# Mutating a nanobody against a Methanohalophilus TPR protein

The target was a TPR repeat-containing protein from Methanohalophilus, possibly just one domain of it.

Target sequence: MEGMAAEKWFQLGFHAEYPEDKIRCYSRVLEVEKDSLIWDNEAIALVWTNKGIAHSDLTEYQEAIRCFDHALELDGNNPDIWYNRGIVYS

Starting nanobody, numbered sequentially along the chain: QVKLQESGGGLVQPGGSLRLSCASSVPLSRFNAMGWYRQAPGKQRELVAGILRSGSTNYADSVKGRFTISRDDAKNTVFLQMNSLTTEDTAVYYCNALEIEGRDILDYWGQGTQVTVSS

A model of the two together, with the target as the first chain:
């Protein structure tokens, strides 16, 4: 198990120029973080949030909402997640 | 500037014990999680134990029951108590911390401390 894989994929996604690349990288984080002992729910919720924002940037609003809902399952009182979800409906 | 400094490594006989320390230059409350990794000669670095800000702990199967991770927030220090050591525990042990900053997740690493289990 290599916890550095999740961090490396996250950084690639965070710094990627295009939303399609962000989504690819964040999806990889979500696949490999299951083997991490130190990625907590807040960190995982942030990955879902960032993936949702990238989907929203591509006007993929159903996918964005699904991502934000995953984030809220992990961090349900986070106002930033609710804010991003709300923007989709504006 | 965040700095992590490991200590407590050394030479120990099989069946022995060691306690590793990781001192942080900043309060541990900044970090969402901290953990210990190890890298044995010819192997990839592997996660050994983690402790979340909540206090929840997790362990690799190979160390469960023998190693205990803990933290002392007043001393800005995370510990790894290693009991019942075997030669397969020989490795460089690294302290690691994760910090959420805005929409970024940052990681910090110490320089490592050598643990050698040998007759």
């Amino acid at each position: 198990m290599e916890g550095m894989a999740a961090e490396k994929w996250f950084q690639l996604g965070f710094h990627a120029e295009y939303p399609e690349d962000k989504i690819r990288c964040y999806s990889r984080v979500l696949e490999v973080e299951k083997d991490s002992l130190i990625w907590d729910n807040e960190a995982i919720a942030l990955v879902w949030t960032n993936k949702g924002i990238a989907h929203s940037d591509l006007t993929e609003y159903q996918e964005a909402i699904r991502c934000f809902d995953h984030a809220l399952e992990l961090d349900g009182n986070n106002p930033d997640i609710w804010y991003n979800r709300g923007i989709v409906y504006s | 500037q965040v700095k992590l400094q490991e200590s407590g490594g050394g030479l120990v006989q099989p069946g022995g014990s060691l306690r590793l320390s990781c001192a942080s230059s900043v309060p541990l409350s900044r970090f969402n999680a901290m953990g210990w990794y190890r890298q044995a000669p010819g192997k990839q670095r592997e996660l050994v134990a983690g402790i979340l800000r909540s206090g929840s702990t997790n362990y690799a199967d190979s160390v469960k029951g023998r190693f205990t991770i803990s933290r002392d927030d007043a001393k800005n220090t995370v510990f790894l108590q290693m009991n019942s050591l075997t030669t397969e525990d020989t490795a460089v042990y690294y302290c690691n911390a994760l910090e959420i900053e805005g929409r970024d997740i940052l990681d910090y690493w110490g320089q490592g401390t050598q643990v050698t289990v040998s007759s």

Nothing was measured in the lab, and every structure and effect described here is a computational prediction.

## p.Arg103Leu

Binding-wise, the p.Arg103Leu variant was predicted to be severely impaired. In the nanobody's CDR3, Arg103 had rested against the target's helical residues Leu46 and Ile53, with its backbone hydrogen-bonded to the target's Asn50. With leucine, the nanobody could not be placed reliably on the target. Leucine is hydrophobic like those two neighbours, but may have lacked the reach or polar tip that suited this site. The starting design remained the parent sequence.

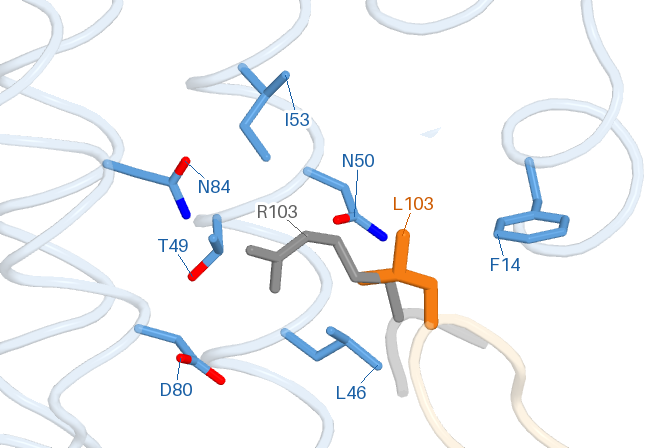
The site of p.Arg103Leu near target Leu46, Asn50 and Ile53, with close-ups coloured gray for the old side chain, orange for the new and blue for the target. Only one of the repeated predictions is pictured each time, with dashes for its possible hydrogen bonds; a bond that most other predictions lack is treated as absent in the text.

## p.Leu52Phe and p.Arg103Glu

Together, p.Leu52Phe and p.Arg103Glu rendered the nanobody far less potent at binding the target in the prediction. Leu52, in CDR2, had lain against the target's loop residues Ile38 and Asp40, and the variant gave no dependable complex. Phenylalanine might have crowded that loop, while glutamate put a shorter, negative side chain at 103, facing an acidic target. Either could have been responsible, and neither was kept.

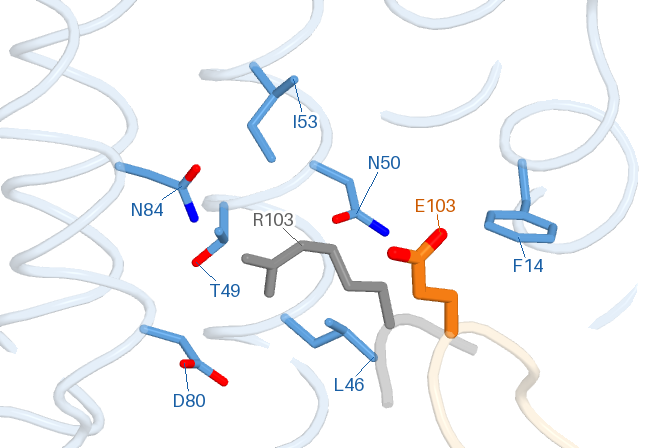
p.Arg103Glu beside target Leu46, Asn50, Ile53 and Asp80.

## p.Ile105Val

In the presence of p.Ile105Val, predicted binding appeared greatly diminished. CDR3's Ile105 had nestled among the target's Phe10, Trp39, Ala43 and Leu46, and its backbone had hydrogen-bonded to the target's Gln11. Valine is only one carbon smaller, yet no convincing binding arrangement emerged, suggesting that this hydrophobic pocket needed complete filling. The parent sequence stayed as it was.

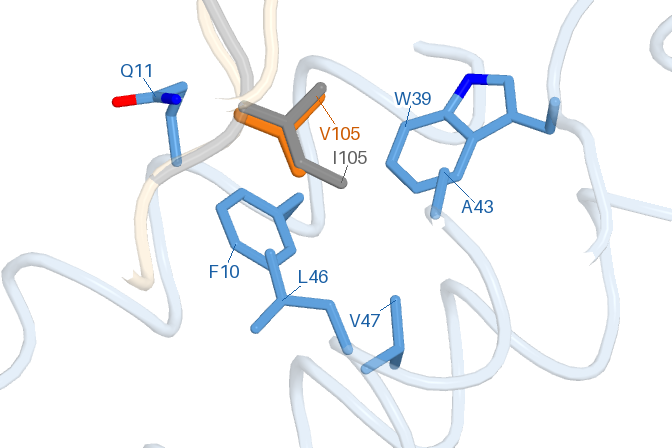
p.Ile105Val among target Phe10, Trp39, Ala43 and Leu46.

## p.Ile105Tyr

For binding, the p.Ile105Tyr variant was computed to be badly impaired. It also lacked a trustworthy position on the target, so its contacts could not be read. A bulky ring with a hydroxyl probably fitted poorly where isoleucine had sat. With both a smaller and a larger residue disfavoured, the pocket seemed selective for size and shape, and Ile105 was retained.

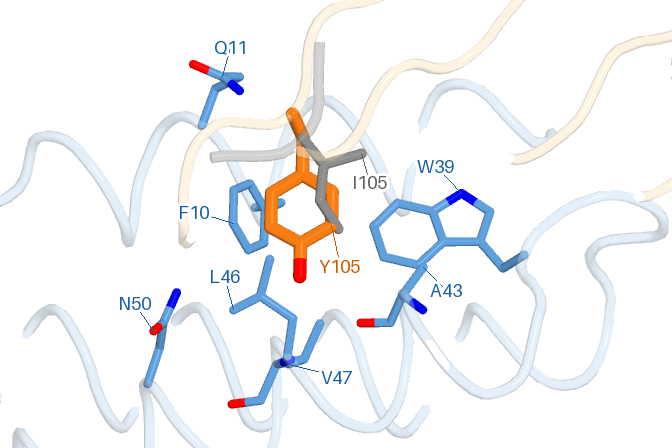
p.Ile105Tyr, laid onto the earlier design's pose, with target Phe10, Trp39, Ala43 and Leu46.

## p.Arg103Tyr

The mutation p.Arg103Tyr was predicted to render the nanobody more potent at binding the target. Tyrosine preserved arginine's contacts with the target's Leu46 and Ile53 and the backbone bond to Asn50, while adding a hydrogen bond to Asn84. Elsewhere, the nanobody's Gln44 came to touch the target's Met1. A ring that covers hydrophobic surface and ends in a polar group plausibly suited this mixed patch. This design became the parent sequence.

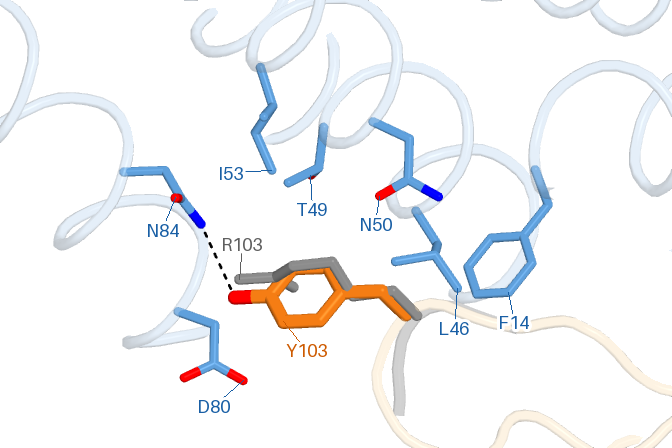
p.Arg103Tyr with target Leu46, Asn50, Ile53 and Asn84.

## p.Leu98Val

With p.Leu98Val present, modelled binding appeared sharply diminished. Leu98 of CDR3 had leaned on the target's Ile38 and Trp39, and the variant could not be docked with any certainty. Valine is shorter and branches closer to the backbone, so it probably could not reach this hydrophobic pair. The mutation was dropped.

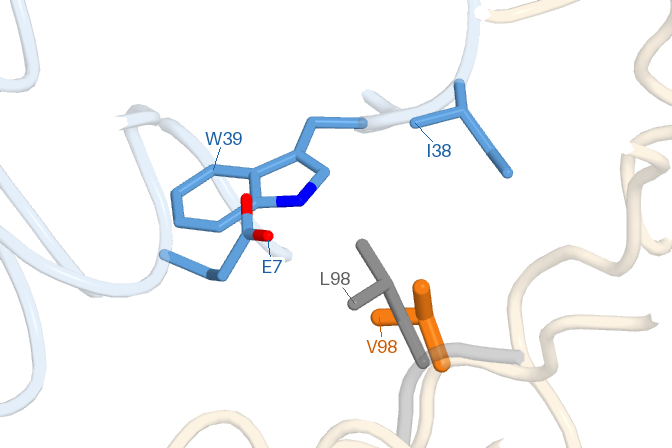
p.Leu98Val near target Glu7, Ile38 and Trp39.

## p.Ile51Phe and p.Asn96Ser

In binding terms, the variant with p.Ile51Phe and p.Asn96Ser was expected to be heavily impaired. Ile51 in CDR2 and Asn96 in CDR3 had each only grazed the target's Ile38, yet no reliable complex was obtained. Such faint contacts did not explain the result, though either mutation might have disturbed the nanobody's own structure. Both were discarded.

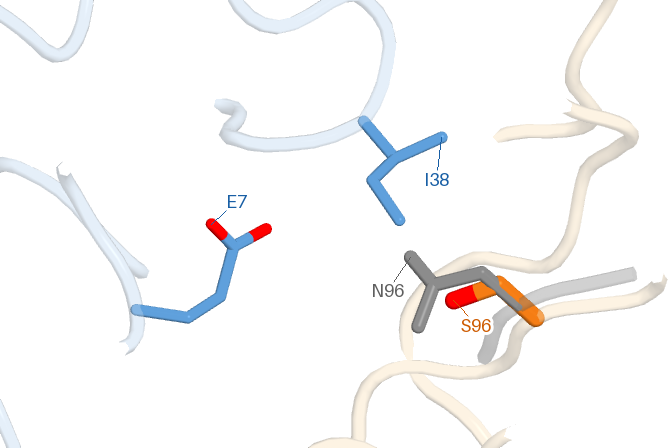
p.Asn96Ser with target Glu7 and Ile38.

## p.Asp107Ser

According to the prediction, p.Asp107Ser made the nanobody a more potent binder. In the parent sequence, CDR3's Asp107 only brushed the target's Glu7, and serine did the same, so the contacts offered no explanation. Removing a negative charge near a glutamate may have eased repulsion, which acts even without close contact. Ser107 joined Tyr103 in the parent sequence.

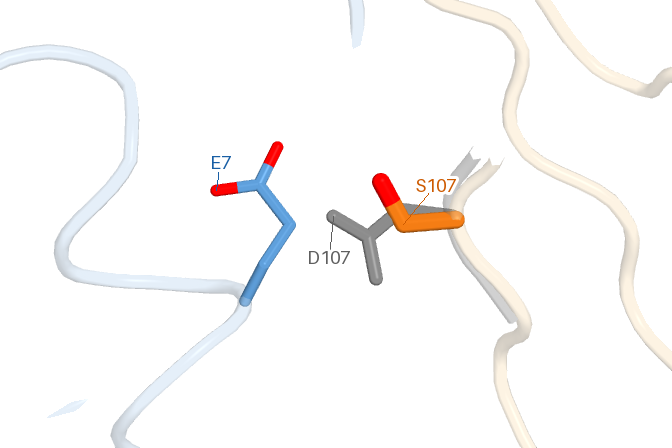
p.Asp107Ser beside target Glu7.

## p.Ala33Ser and p.Ile100Val

In the presence of p.Ala33Ser and p.Ile100Val, computed binding appeared enhanced. In CDR1, Ser33 kept alanine's contact with the target's Ile38 and added a hydrogen bond to that residue's backbone. In CDR3, Val100 met the target's Glu42 and Ala43 just as isoleucine had. The nanobody's Asn32 also gained contact with the target's Asp40, including a hydrogen bond. The new bonds may have secured the target's loop, but neither mutation was tested alone, so neither could be credited. Both entered the parent sequence.

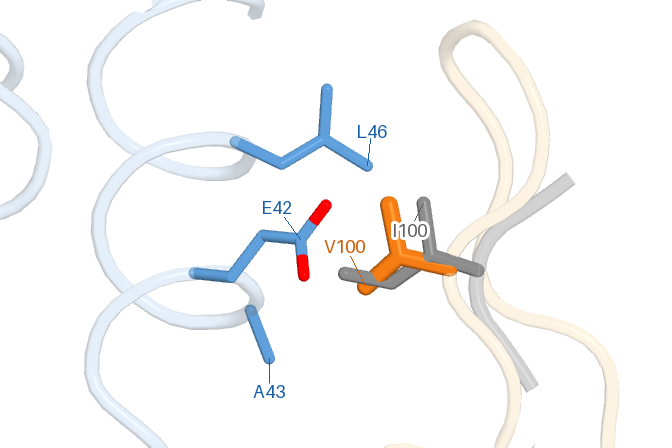
p.Ile100Val with target Glu42, Ala43 and Leu46.

## p.Asp104Asn

Binding-wise, the p.Asp104Asn variant was predicted to be essentially unchanged. Asp104 in CDR3 had hydrogen-bonded to the target's Gln11 and lain against its Phe14, and the similarly shaped asparagine did both. The negative charge therefore seemed dispensable. With nothing gained, the parent sequence kept Asp104.

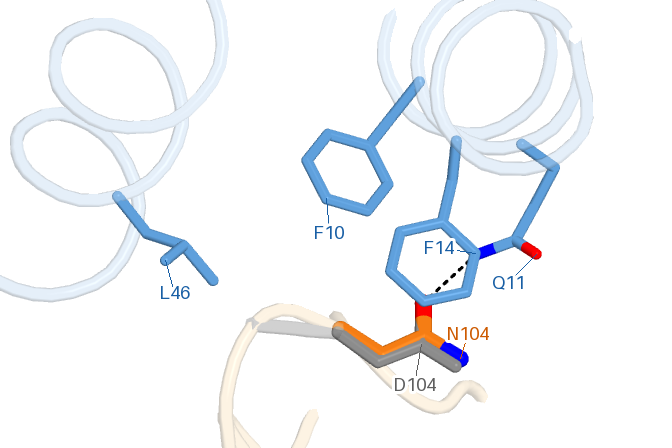
p.Asp104Asn next to target Gln11 and Phe14.

## p.Ser54Asp and p.Asp104Asn

Combining p.Ser54Asp with p.Asp104Asn left the nanobody neither noticeably more nor less potent in modelled binding. CDR2 position 54 made no lasting contact with the target as either serine or aspartate, which probably explained why it accepted a charge. Asn104 again maintained the contacts with the target's Gln11 and Phe14. The pair was not carried forward.

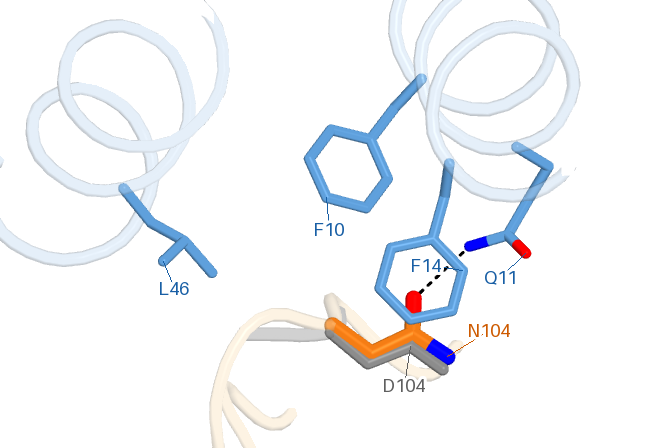
p.Asp104Asn with target Phe10, Gln11, Phe14 and Leu46.

## p.Tyr103Gln and p.Asp104Glu

With p.Tyr103Gln and p.Asp104Glu, predicted binding appeared strongly diminished. Gln103 held the backbone bond to the target's Asn50 but lost tyrosine's contacts with Leu46, Ile53 and Asn84. Glu104 still touched the target's Phe14 but no longer bonded to Gln11, perhaps because its extra carbon displaced the carboxylate. Both positions lost interactions, so their shares in the decline were unclear. Neither mutation was adopted.

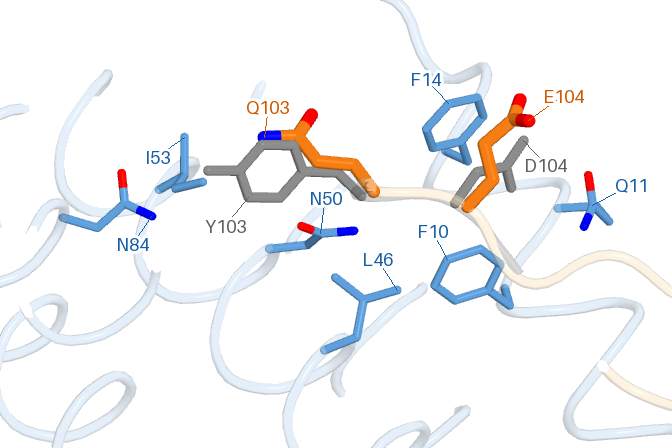
p.Tyr103Gln and p.Asp104Glu with target Gln11, Phe14, Leu46, Asn50, Ile53 and Asn84.

## p.Asn32Gln

As a binder, the p.Asn32Gln variant was computed to be impaired. Asn32 in CDR1 had hydrogen-bonded to both Asp40 and Glu42 of the target. Glutamine kept the bond to Glu42 and still touched Asp40, but without bonding to it. The same amide on a longer side chain was apparently less well placed to bridge the two acids, and Asn32 stayed.

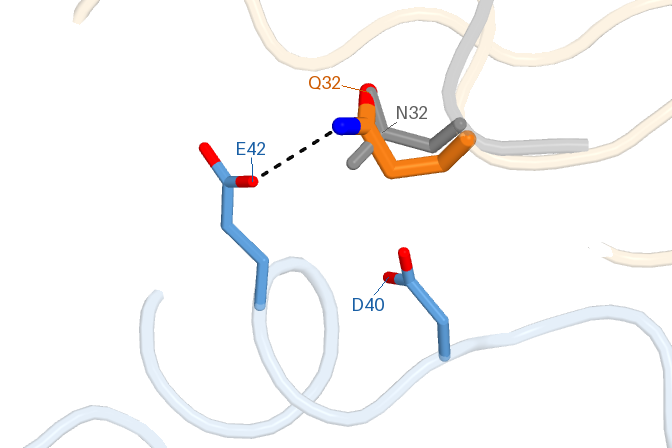
p.Asn32Gln with target Asp40 and Glu42.

## p.Asn32Tyr

The mutation p.Asn32Tyr was expected to render the nanobody much less potent at binding the target. Tyrosine lay against the target's Trp39, Asp40 and Ala43 but made neither of asparagine's hydrogen bonds. The nanobody's Leu98 also lost touch with the target's Trp39, while its Tyr103 picked up the target's Thr49. The new surface contacts evidently did not compensate for the losses, and the parent sequence was unaltered.

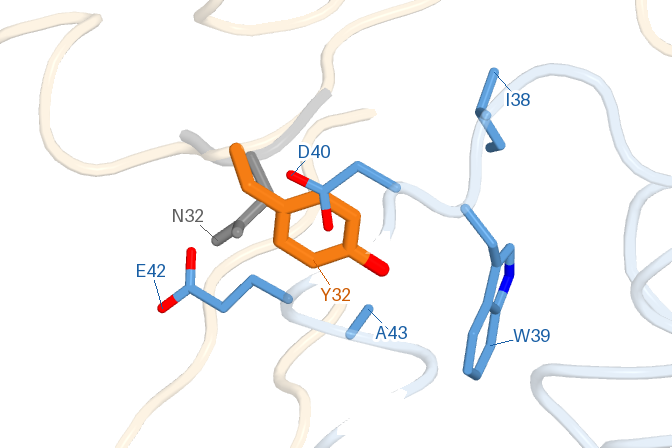
p.Asn32Tyr among target Trp39, Asp40, Glu42 and Ala43.

## p.Tyr103Arg and p.Asp104Asn

In the presence of p.Tyr103Arg and p.Asp104Asn, modelled binding appeared largely unaffected. Arginine gave up the target's Leu46 and Asn84, but lay along Asn50 and Ile53 and kept the backbone bond to Asn50. Asn104 preserved the contacts with the target's Gln11 and Phe14. Tyrosine's earlier advantage did not show here, so it may have depended on the surrounding sequence. The parent sequence retained Tyr103 and Asp104.

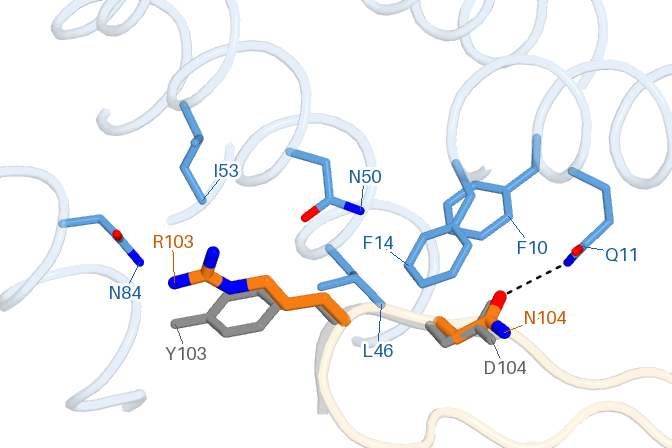
p.Tyr103Arg and p.Asp104Asn with target Gln11, Phe14, Asn50 and Ile53.

## p.Arg53Gly and p.Tyr59Phe

For binding, the variant with p.Arg53Gly and p.Tyr59Phe was predicted to be about unchanged. In CDR2, glycine removed Arg53's salt bridge to the target's Glu42 and made no consistent contact of its own. Position 59 only skimmed the target's Leu37 with either ring. The salt bridge thus seemed to contribute little, unless Phe59 offset its loss. Neither mutation was kept.

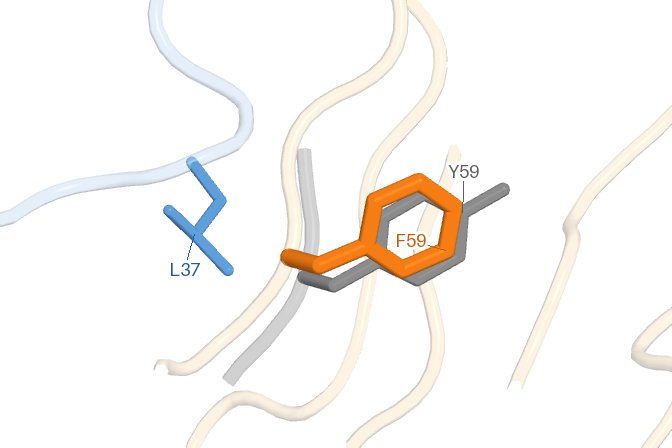
p.Tyr59Phe near target Leu37.

## p.Tyr103Asn

In the prediction, p.Tyr103Asn rendered the nanobody less potent at binding the target. Asparagine kept the backbone bond to the target's Asn50 and touched Phe14, but lost Leu46, Ile53 and Asn84. A backbone bond can survive a change of side chain, but this short residue probably could not cover the surface that tyrosine had. Tyr103 remained in the parent sequence.

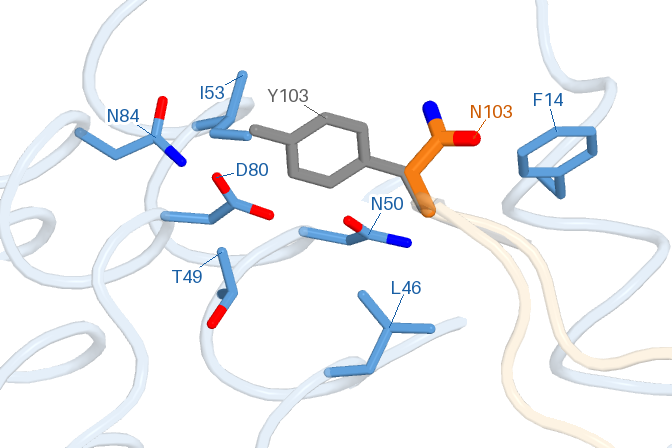
p.Tyr103Asn with target Phe14, Leu46, Asn50, Ile53 and Asn84.

## p.Gly35Asp

With p.Gly35Asp present, computed binding appeared diminished. CDR1 position 35 only grazed the target's Ile38 before and after, but its neighbours lost contacts. The nanobody's Ser33 and Tyr37 no longer pressed against the target's Ile38, and its Leu47 came away from the target's Leu37. A charged side chain where there had been none probably unsettled this hydrophobic patch. The mutation was not retained.

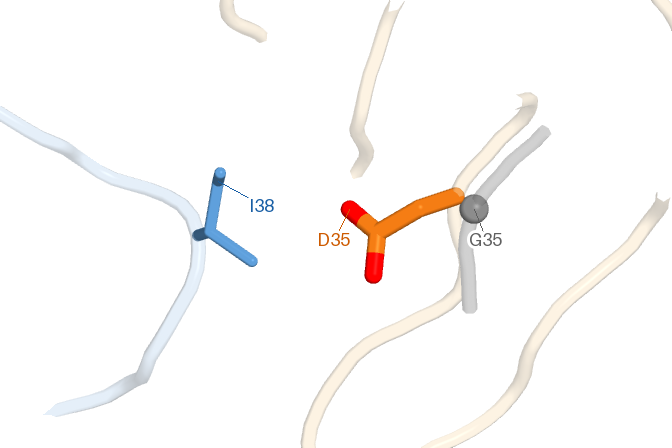
p.Gly35Asp beside target Ile38.

## The resulting nanobody

The best design carried p.Ala33Ser, p.Ile100Val, p.Arg103Tyr and p.Asp107Ser. It was predicted to bind far better than the starting nanobody, with a confidently modelled interface.

Final sequence: QVKLQESGGGLVQPGGSLRLSCASSVPLSRFNSMGWYRQAPGKQRELVAGILRSGSTNYADSVKGRFTISRDDAKNTVFLQMNSLTTEDTAVYYCNALEVEGYDILSYWGQGTQVTVSS

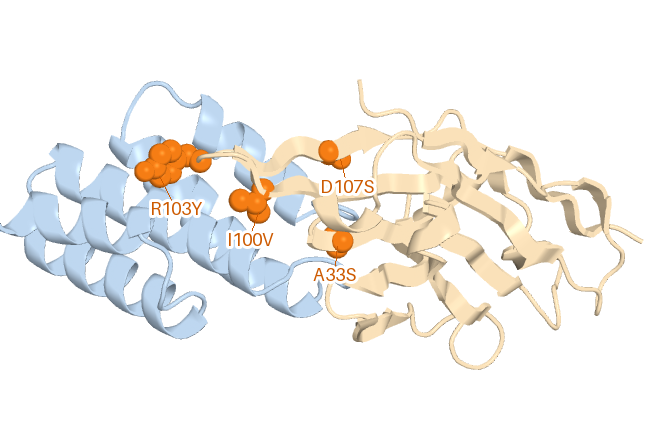
The whole final complex, with the target in pale blue, the nanobody in pale orange and the side chains that differ from the start as orange spheres.

## What this target wants from a binder

On the target's helices, the predictions favoured a closely fitted CDR3. The nanobody's Ile105 filled the pocket formed by the target's Phe10, Trp39, Ala43 and Leu46. Position 103 did best with a long, polar-tipped residue reaching the target's Ile53: tyrosine or, depending on context, arginine. Position 104 accepted aspartate or asparagine, both bonding to the target's Gln11.

Around the target's loop from Leu37 to Asp40, the favoured design supplied hydrophobic contact through Leu98, Leu52 and the framework residues Tyr37 and Leu47. Its Ser33 and Asn58 hydrogen-bonded to the loop's backbone, while Asn32 bridged the target's Asp40 and Glu42. Near the target's Glu7, neutral serine was preferred to aspartate at nanobody position 107.

The predictions argued against valine or tyrosine at nanobody position 105, valine at 98, leucine or asparagine at 103, longer residues at 32 and aspartate at 35. Positions 53, 54 and 59 looked more forgiving, although each was changed only as part of a pair.